The target is a metalloregulator ArsR/SmtB family transcription factor from the Bacillus cereus group.

Target sequence: MTTTKTISIETYEEKAEMLKLMGHPVRLKMLQGLINGPKNVSTIQSELDLPQSTISQHLGKLKSAKIVSSDRKGLEIFYQVRSADVKSLVDVLL

Starting nanobody, numbered sequentially along the chain: EVQLVESGGGLVQAGGSLRLSCVASGISFSGVQMAWYRQPPGNERDWVATIYKTATLYADSVKGRFTVSRDNAKNTLYLQMNSLEPEDTATYYCWDAKAKIWGQGTLVTVSS

Modelled complex:
Amino acid sequence: MTTTKTISIETYEEKAEMLKLMGHPVRLKMLQGLINGPKNVSTIQSELDLPQSTISQHLGKLKSAKIVSSDRKGLEIFYQVRSADVKSLVDVLL
Amino acid sequence: EVQLVESGGGLVQAGGSLRLSCVASGISFSGVQMAWYRQPPGNERDWVATIYKTATLYADSVKGRFTVSRDNAKNTLYLQMNSLEPEDTATYYCWDAKAKIWGQGTLVTVSS
């Protein structure tokens, strides 16, 4: 049996949504800072120098698209890029 | 001025242990995300461990073997490294997210 990579329409839809949500200047800068390791919201805010509400809105969009994951440690939430595709795209573009 | 100085590196046999220190001057560690990174020879820096207050996170490759901690009174960040493997050979750096600076690094060499 020859197995080829058959890509479902659902996969195209998922990857297209990923690219659509990455396609924002703030979110690209945010992802560039996250590909090297996890960061809490305070650290992301300090690096981007934007209001916390703006940071939270963008993180929410990236999380809902599964571009970043969050990990709660006590009272802190850390965000991390898990996808090798996202890391590769950021490396190519930036 | 803010300065980070790593120490504690050296040559150790596989299976051994080392404890790294990073001492800060000119800034308080309190309320700051700190991290350890490492740079294997000829490669880019990889994230190792992060600490913020009491929360700690680890790269999968070191989980269960390395422990990050800090002593705010001494402005010192620690990395306890156990069960060392040759793949752990690297220059280890501490990172201060508030000052956005790196230390000069301390070399760890793990021989088989």

Every structure and outcome here is a computed prediction, and none comes from an experiment.

## Mutant 1: Y52E/L57I

Both substitutions lie in the binder's CDR2, where Tyr52 packs against the target's Glu76 and Phe78, and Leu57 against its Pro38, Lys73 and Phe78. The pair is predicted to destabilize the complex severely, so the starting design remains the parent sequence. No reliable pose emerges. Replacing a ring with a carboxylate beside the target's Glu76 plausibly trades packing for repulsion.

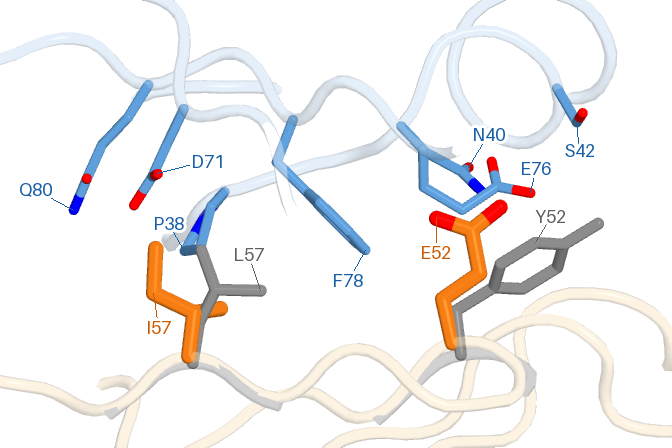
Y52E/L57I laid onto the earlier pose near target Pro38, Glu76 and Phe78, with old side chains gray, new ones orange and target residues blue. These views use one predicted model apiece and draw its polar contacts as dashes; a bond that most other predictions lack is treated as absent in the text.

## Mutant 2: T50I/A97G

Thr50 in CDR2 only grazes the target's Pro38 and Phe78, and Ala97 in CDR3 its Thr43. With T50I/A97G, the binder's predicted hold tightens, and this becomes the parent sequence. Ile50 packs against both nonpolar residues, while Gly97 makes no lasting contact. Better hydrophobic filling is a likely reason, though either substitution could contribute.

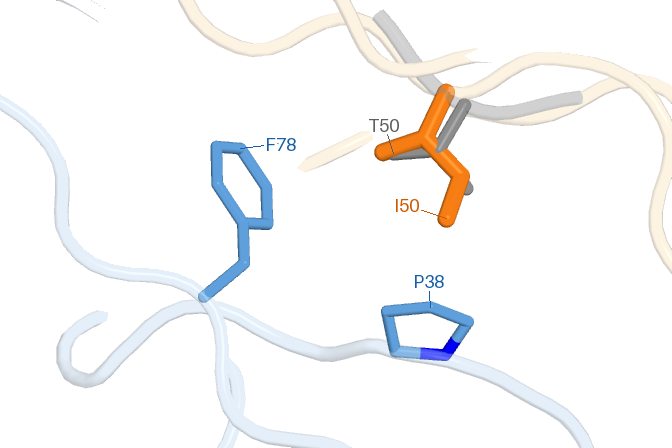
T50I beside target Pro38 and Phe78.

## Mutant 3: A55M/L57M

In CDR2, Ala55 rests against the target's Lys73, Glu76 and Phe78, and Leu57 against its Pro38, Lys73 and Phe78. The mutant is the weaker predicted binder and is dropped. Met57 keeps leucine's partners, but Met55 and the binder's Ile50 both lose Phe78. Long, flexible side chains may fit this surface less neatly.

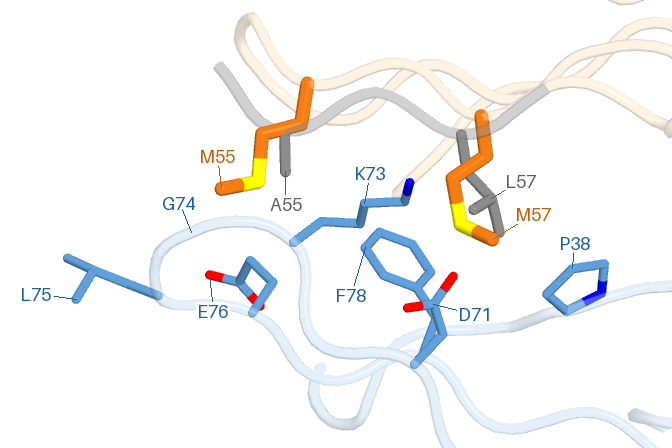
A55M/L57M near target Pro38, Lys73, Glu76 and Phe78.

## Mutant 4: I50T/T56V

Ile50 covers the target's Pro38 and Phe78, while Thr56 in CDR2 brushes its Lys73. Adding I50T/T56V should make binding weaker, so the parent sequence stands. Thr50 retains Phe78 but loses Pro38, and Val56 remains peripheral. This suggests that isoleucine's extra nonpolar bulk matters.

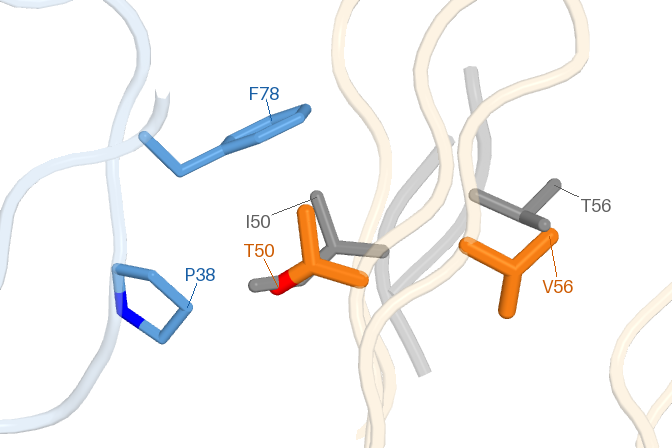
I50T/T56V with target Pro38 and Phe78.

## Mutant 5: F29I/K100Q

Phe29 in CDR1 has no persistent target contact, and Lys100 in CDR3 lies against the target's Glu47. Relative to the parent sequence, these substitutions strengthen the modelled association, and both are carried forward. Ile29 stays off the interface and Gln100 still touches Glu47, so the local contacts do not explain the gain. Elsewhere, the binder's Lys53 forms a salt bridge with the target's Glu76, perhaps through a small shift in pose.

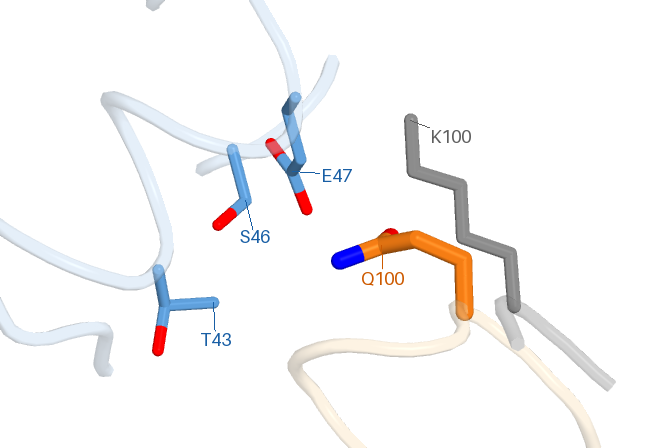
K100Q near target Thr43, Ser46 and Glu47.

## Mutant 6: Y52F/L57R

Tyr52 now packs against the target's Asn40, Glu76 and Phe78, and Leu57 against its Pro38, Lys73 and Phe78. This mutant lowers predicted affinity and is set aside. Phe52 keeps tyrosine's partners. Arg57 gains a salt bridge to the target's Asp71 and a hydrogen bond to its Gln80, but leaves Pro38 and approaches the target's Arg82. Lost packing and like-charge repulsion may outweigh the new polar bonds.

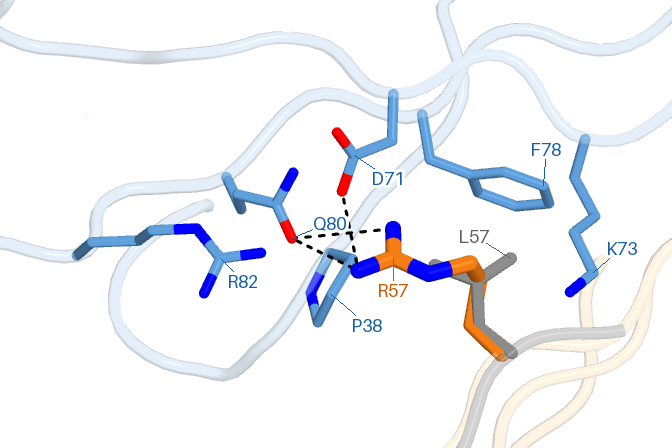
L57R among target Pro38, Asp71, Gln80 and Arg82.

## Mutant 7: K53F/G97T

Lys53 in CDR2 pairs with the target's Glu76, and Gly97 sits at the fringe of its Thr43. The substitutions greatly destabilize the predicted complex and are discarded. The binder has no dependable placement. Phenylalanine cannot make the salt bridge, and either new side chain might crowd its surroundings.

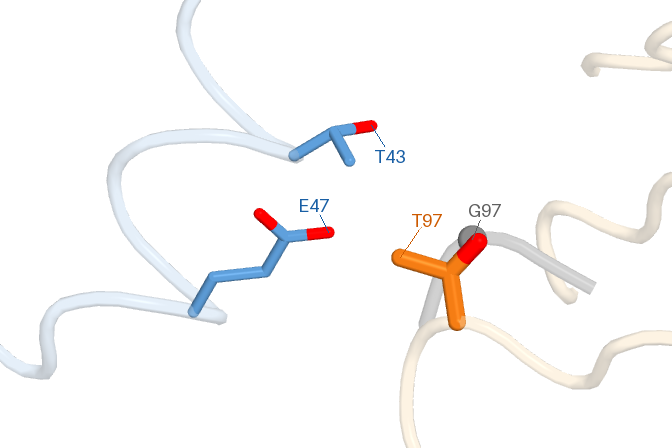
G97T near target Thr43 and Glu47.

## Mutant 8: Y52H/L57I

Tyr52 contacts the target's Asn40, Glu76 and Phe78, and Leu57 its Pro38, Lys73 and Phe78. With Y52H/L57I, the computed hold loosens, and the parent sequence is retained. His52 hydrogen-bonds to Asn40 and Glu76, while Ile57 loses Pro38. Added polar bonds again seem not to compensate for poorer nonpolar coverage.

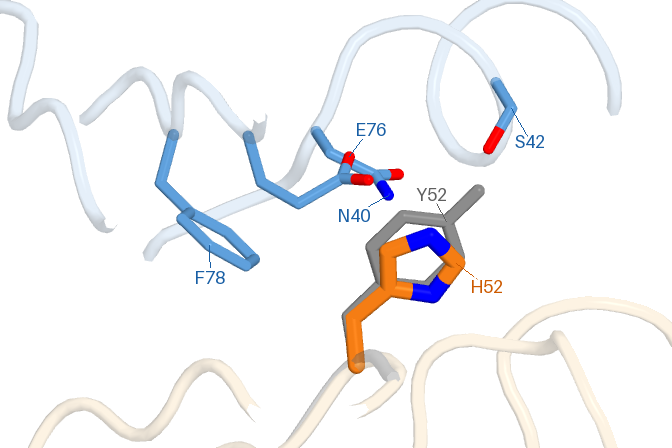
Y52H beside target Asn40, Glu76 and Phe78.

## Mutant 9: Q33L/T56Y

Gln33 in CDR1 hydrogen-bonds to the backbone of the target's Pro38 and Asn40 and to its Thr43, and also touches its Phe78. Thr56 only skims the target's Lys73. The mutant is by far the weaker predicted binder and is rejected. Its pose is unresolved. Leucine cannot supply glutamine's side-chain hydrogen bonds, a likely cost, although the bulky Tyr56 may also interfere.

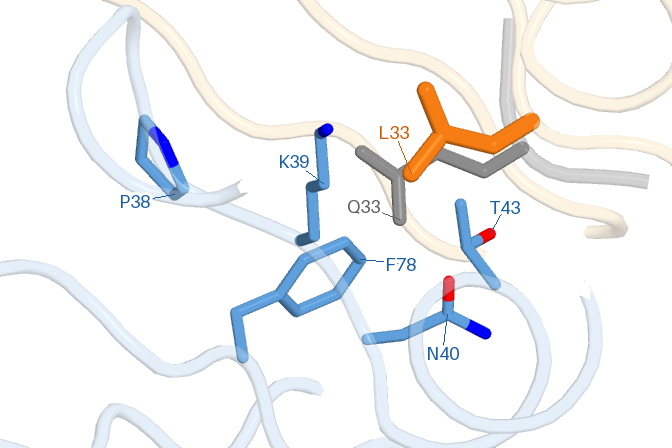
Q33L near target Pro38, Asn40 and Thr43.

## Mutant 10: I50N/K53Y

Ile50 packs against the target's Pro38 and Phe78, and Lys53 forms the salt bridge to its Glu76. Adding I50N/K53Y should make binding much weaker, so neither is kept. No convincing complex is obtained. A polar amide probably suits the nonpolar patch poorly, and a ring at binder position 53 may be hard to accommodate.

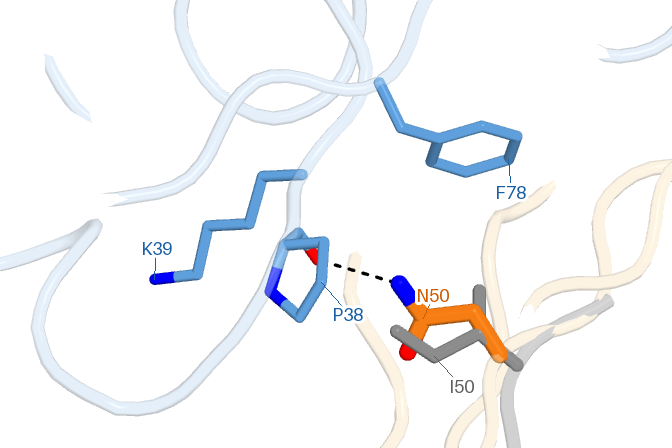
I50N near target Pro38, Lys39 and Phe78.

## Mutant 11: G97F/Q100K

In CDR3, Gly97 makes marginal contact with the target's Thr43, and Gln100 rests on its Glu47. These substitutions sharply weaken the modelled association, and the parent sequence stays. The binding orientation is uncertain. Earlier designs dock with Lys100, which makes crowding by Phe97 the more likely cause.

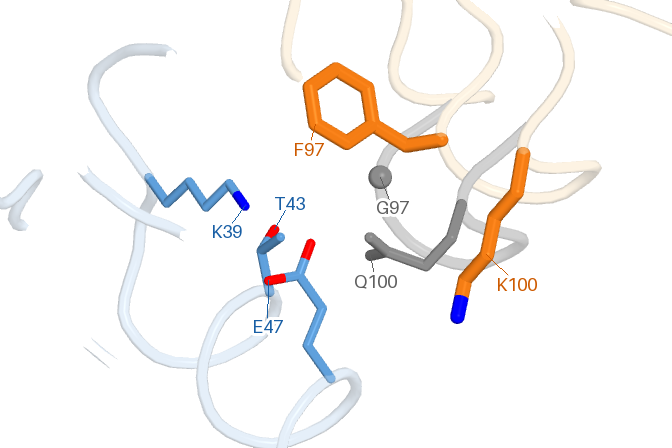
G97F/Q100K near target Lys39, Thr43 and Glu47.

## Mutant 12: I50S/Y52W

Ile50 and Tyr52 share the target's Phe78, with the former also touching its Pro38 and the latter its Asn40 and Glu76. Predicted affinity falls steeply, and the mutant is abandoned. There is no trustworthy pose to inspect. Serine may leave the nonpolar patch uncovered, while tryptophan may be too large for its site.

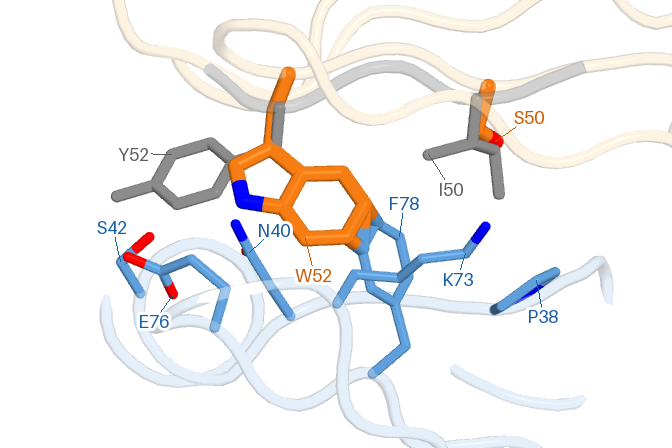
I50S/Y52W among target Pro38, Asn40, Glu76 and Phe78.

## Mutant 13: Y52F/K53A

Tyr52 lies against the target's Asn40, Glu76 and Phe78, and Lys53 pairs with that same glutamate. The substitutions greatly stabilize the predicted complex, giving a new parent sequence. Phe52 preserves the ring's contacts. The salt bridge disappears, but Glu76 now hydrogen-bonds to the binder's backbone at Ala53 and Thr54, and to the Thr54 side chain.

The loop apparently settles around the carboxylate, outweighing the loss of Phe78 contacts by the binder's Gln33, Ile50 and Ala55. Since Y52F also appears in the weaker mutant 6, its benefit may depend on the accompanying substitution.

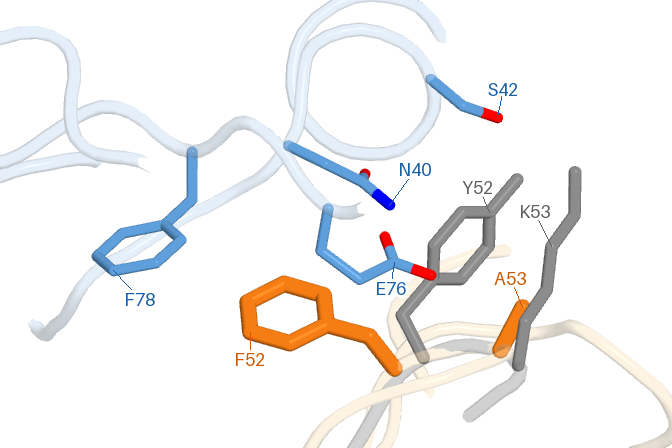
Y52F/K53A near target Asn40, Glu76 and Phe78.

## Mutant 14: I50T/F52Y

Ile50 now packs against the target's Pro38, and Phe52 against its Asn40, Glu76 and Phe78. With both reverted, the predicted hold loosens greatly, so the parent sequence is kept. Thr50 hardly reaches Pro38, Tyr52 loses Asn40, and the backbone bonds from Ala53 and Thr54 to Glu76 vanish. The binder's framework Glu44 also nears the target's like-charged Asp91. Ala53 alone is evidently not enough to maintain the loop's arrangement.

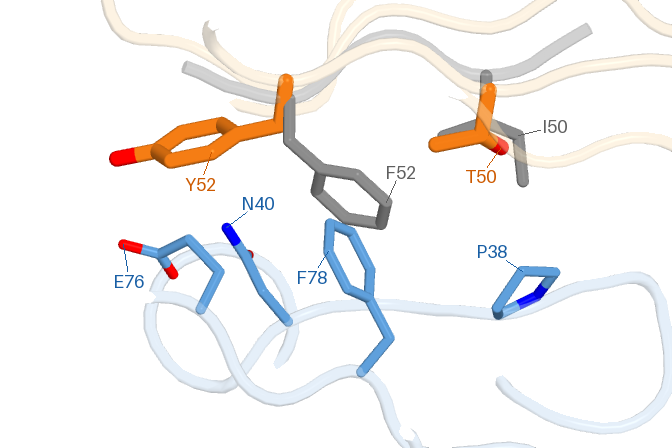
I50T/F52Y with target Pro38, Asn40, Glu76 and Phe78.

## Mutant 15: A55G/K98R

Ala55 packs against the target's Lys73 and Glu76, while Lys98 in CDR3 grazes its Ser46. The mutant is the weaker predicted binder and is not adopted. Arg98 stays peripheral, Gly55 loses steady contact, and the backbone bonds from Ala53 and Thr54 to Glu76 are lost. Glycine may loosen the loop, a cost that a new salt bridge between binder Glu44 and target Lys87 apparently does not repay.

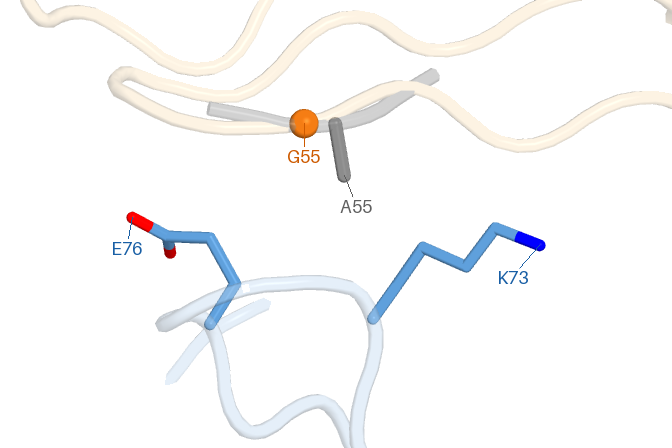
A55G beside target Lys73 and Glu76.

## Mutant 16: I50L/A53F

Ile50 touches the target's Pro38, and the backbone of Ala53 bonds to its Glu76. Adding I50L/A53F should make binding far weaker, and the parent sequence is unchanged. No credible pose results. Every mutant with a ring at binder position 53 behaves this way, suggesting poor fit there, although leucine's different branching could also matter.

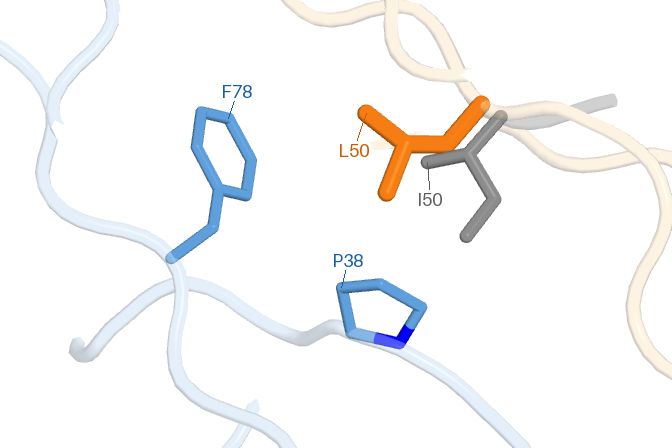
I50L near target Pro38 and Phe78.

## What the predictions favor

The best design is mutant 13, which carries F29I/T50I/Y52F/K53A/A97G/K100Q and is predicted to bind far better than the start, with a confidently modelled interface.

Final sequence: EVQLVESGGGLVQAGGSLRLSCVASGISISGVQMAWYRQPPGNERDWVAIIFATATLYADSVKGRFTVSRDNAKNTLYLQMNSLEPEDTATYYCWDGKAQIWGQGTLVTVSS

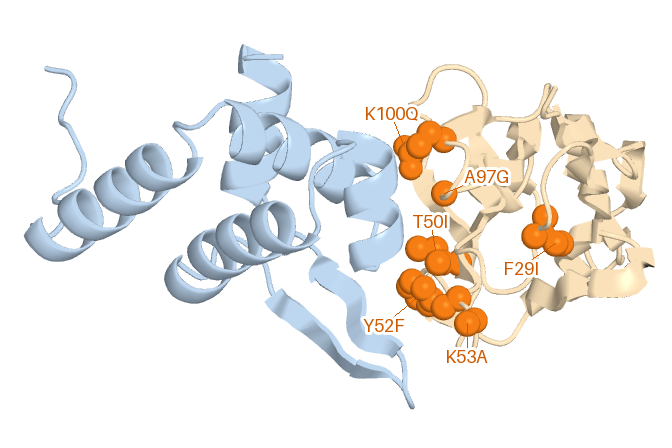
The final complex, with the target pale blue, the binder pale orange and side chains that differ from the start as orange spheres.

The predictions favor nonpolar coverage of the target's Pro38 and Phe78. The binder's Ile50 and framework Trp47 meet the proline, Phe52 meets the phenylalanine, and Leu57 spans both. Beside this patch, they favor Gln33, whose amide bonds to the target's loop backbone and Thr43. The binder's Tyr37 bonds to the backbone of the target's Asn36, Trp95 packs on its Lys39 and Thr43, and Gln100 on its Glu47.

At the target's Glu76, the favored arrangement is a compact CDR2, with small Ala53 and Ala55 flanking Thr54 and the backbone offering hydrogen bonds. The backbone of the binder's Thr56 also bonds to the target's Lys73. Glycine is the favored residue at binder position 97.

The predictions disfavor designs with polar residues at binder position 50, Glu, His or Trp at 52, rings at 53, added bulk at 97, or replacements for Gln33, Ala55 or Leu57. Because substitutions come in pairs, these preferences are inferences about individual positions. Across the series, a close fit appears to count for more than an added salt bridge.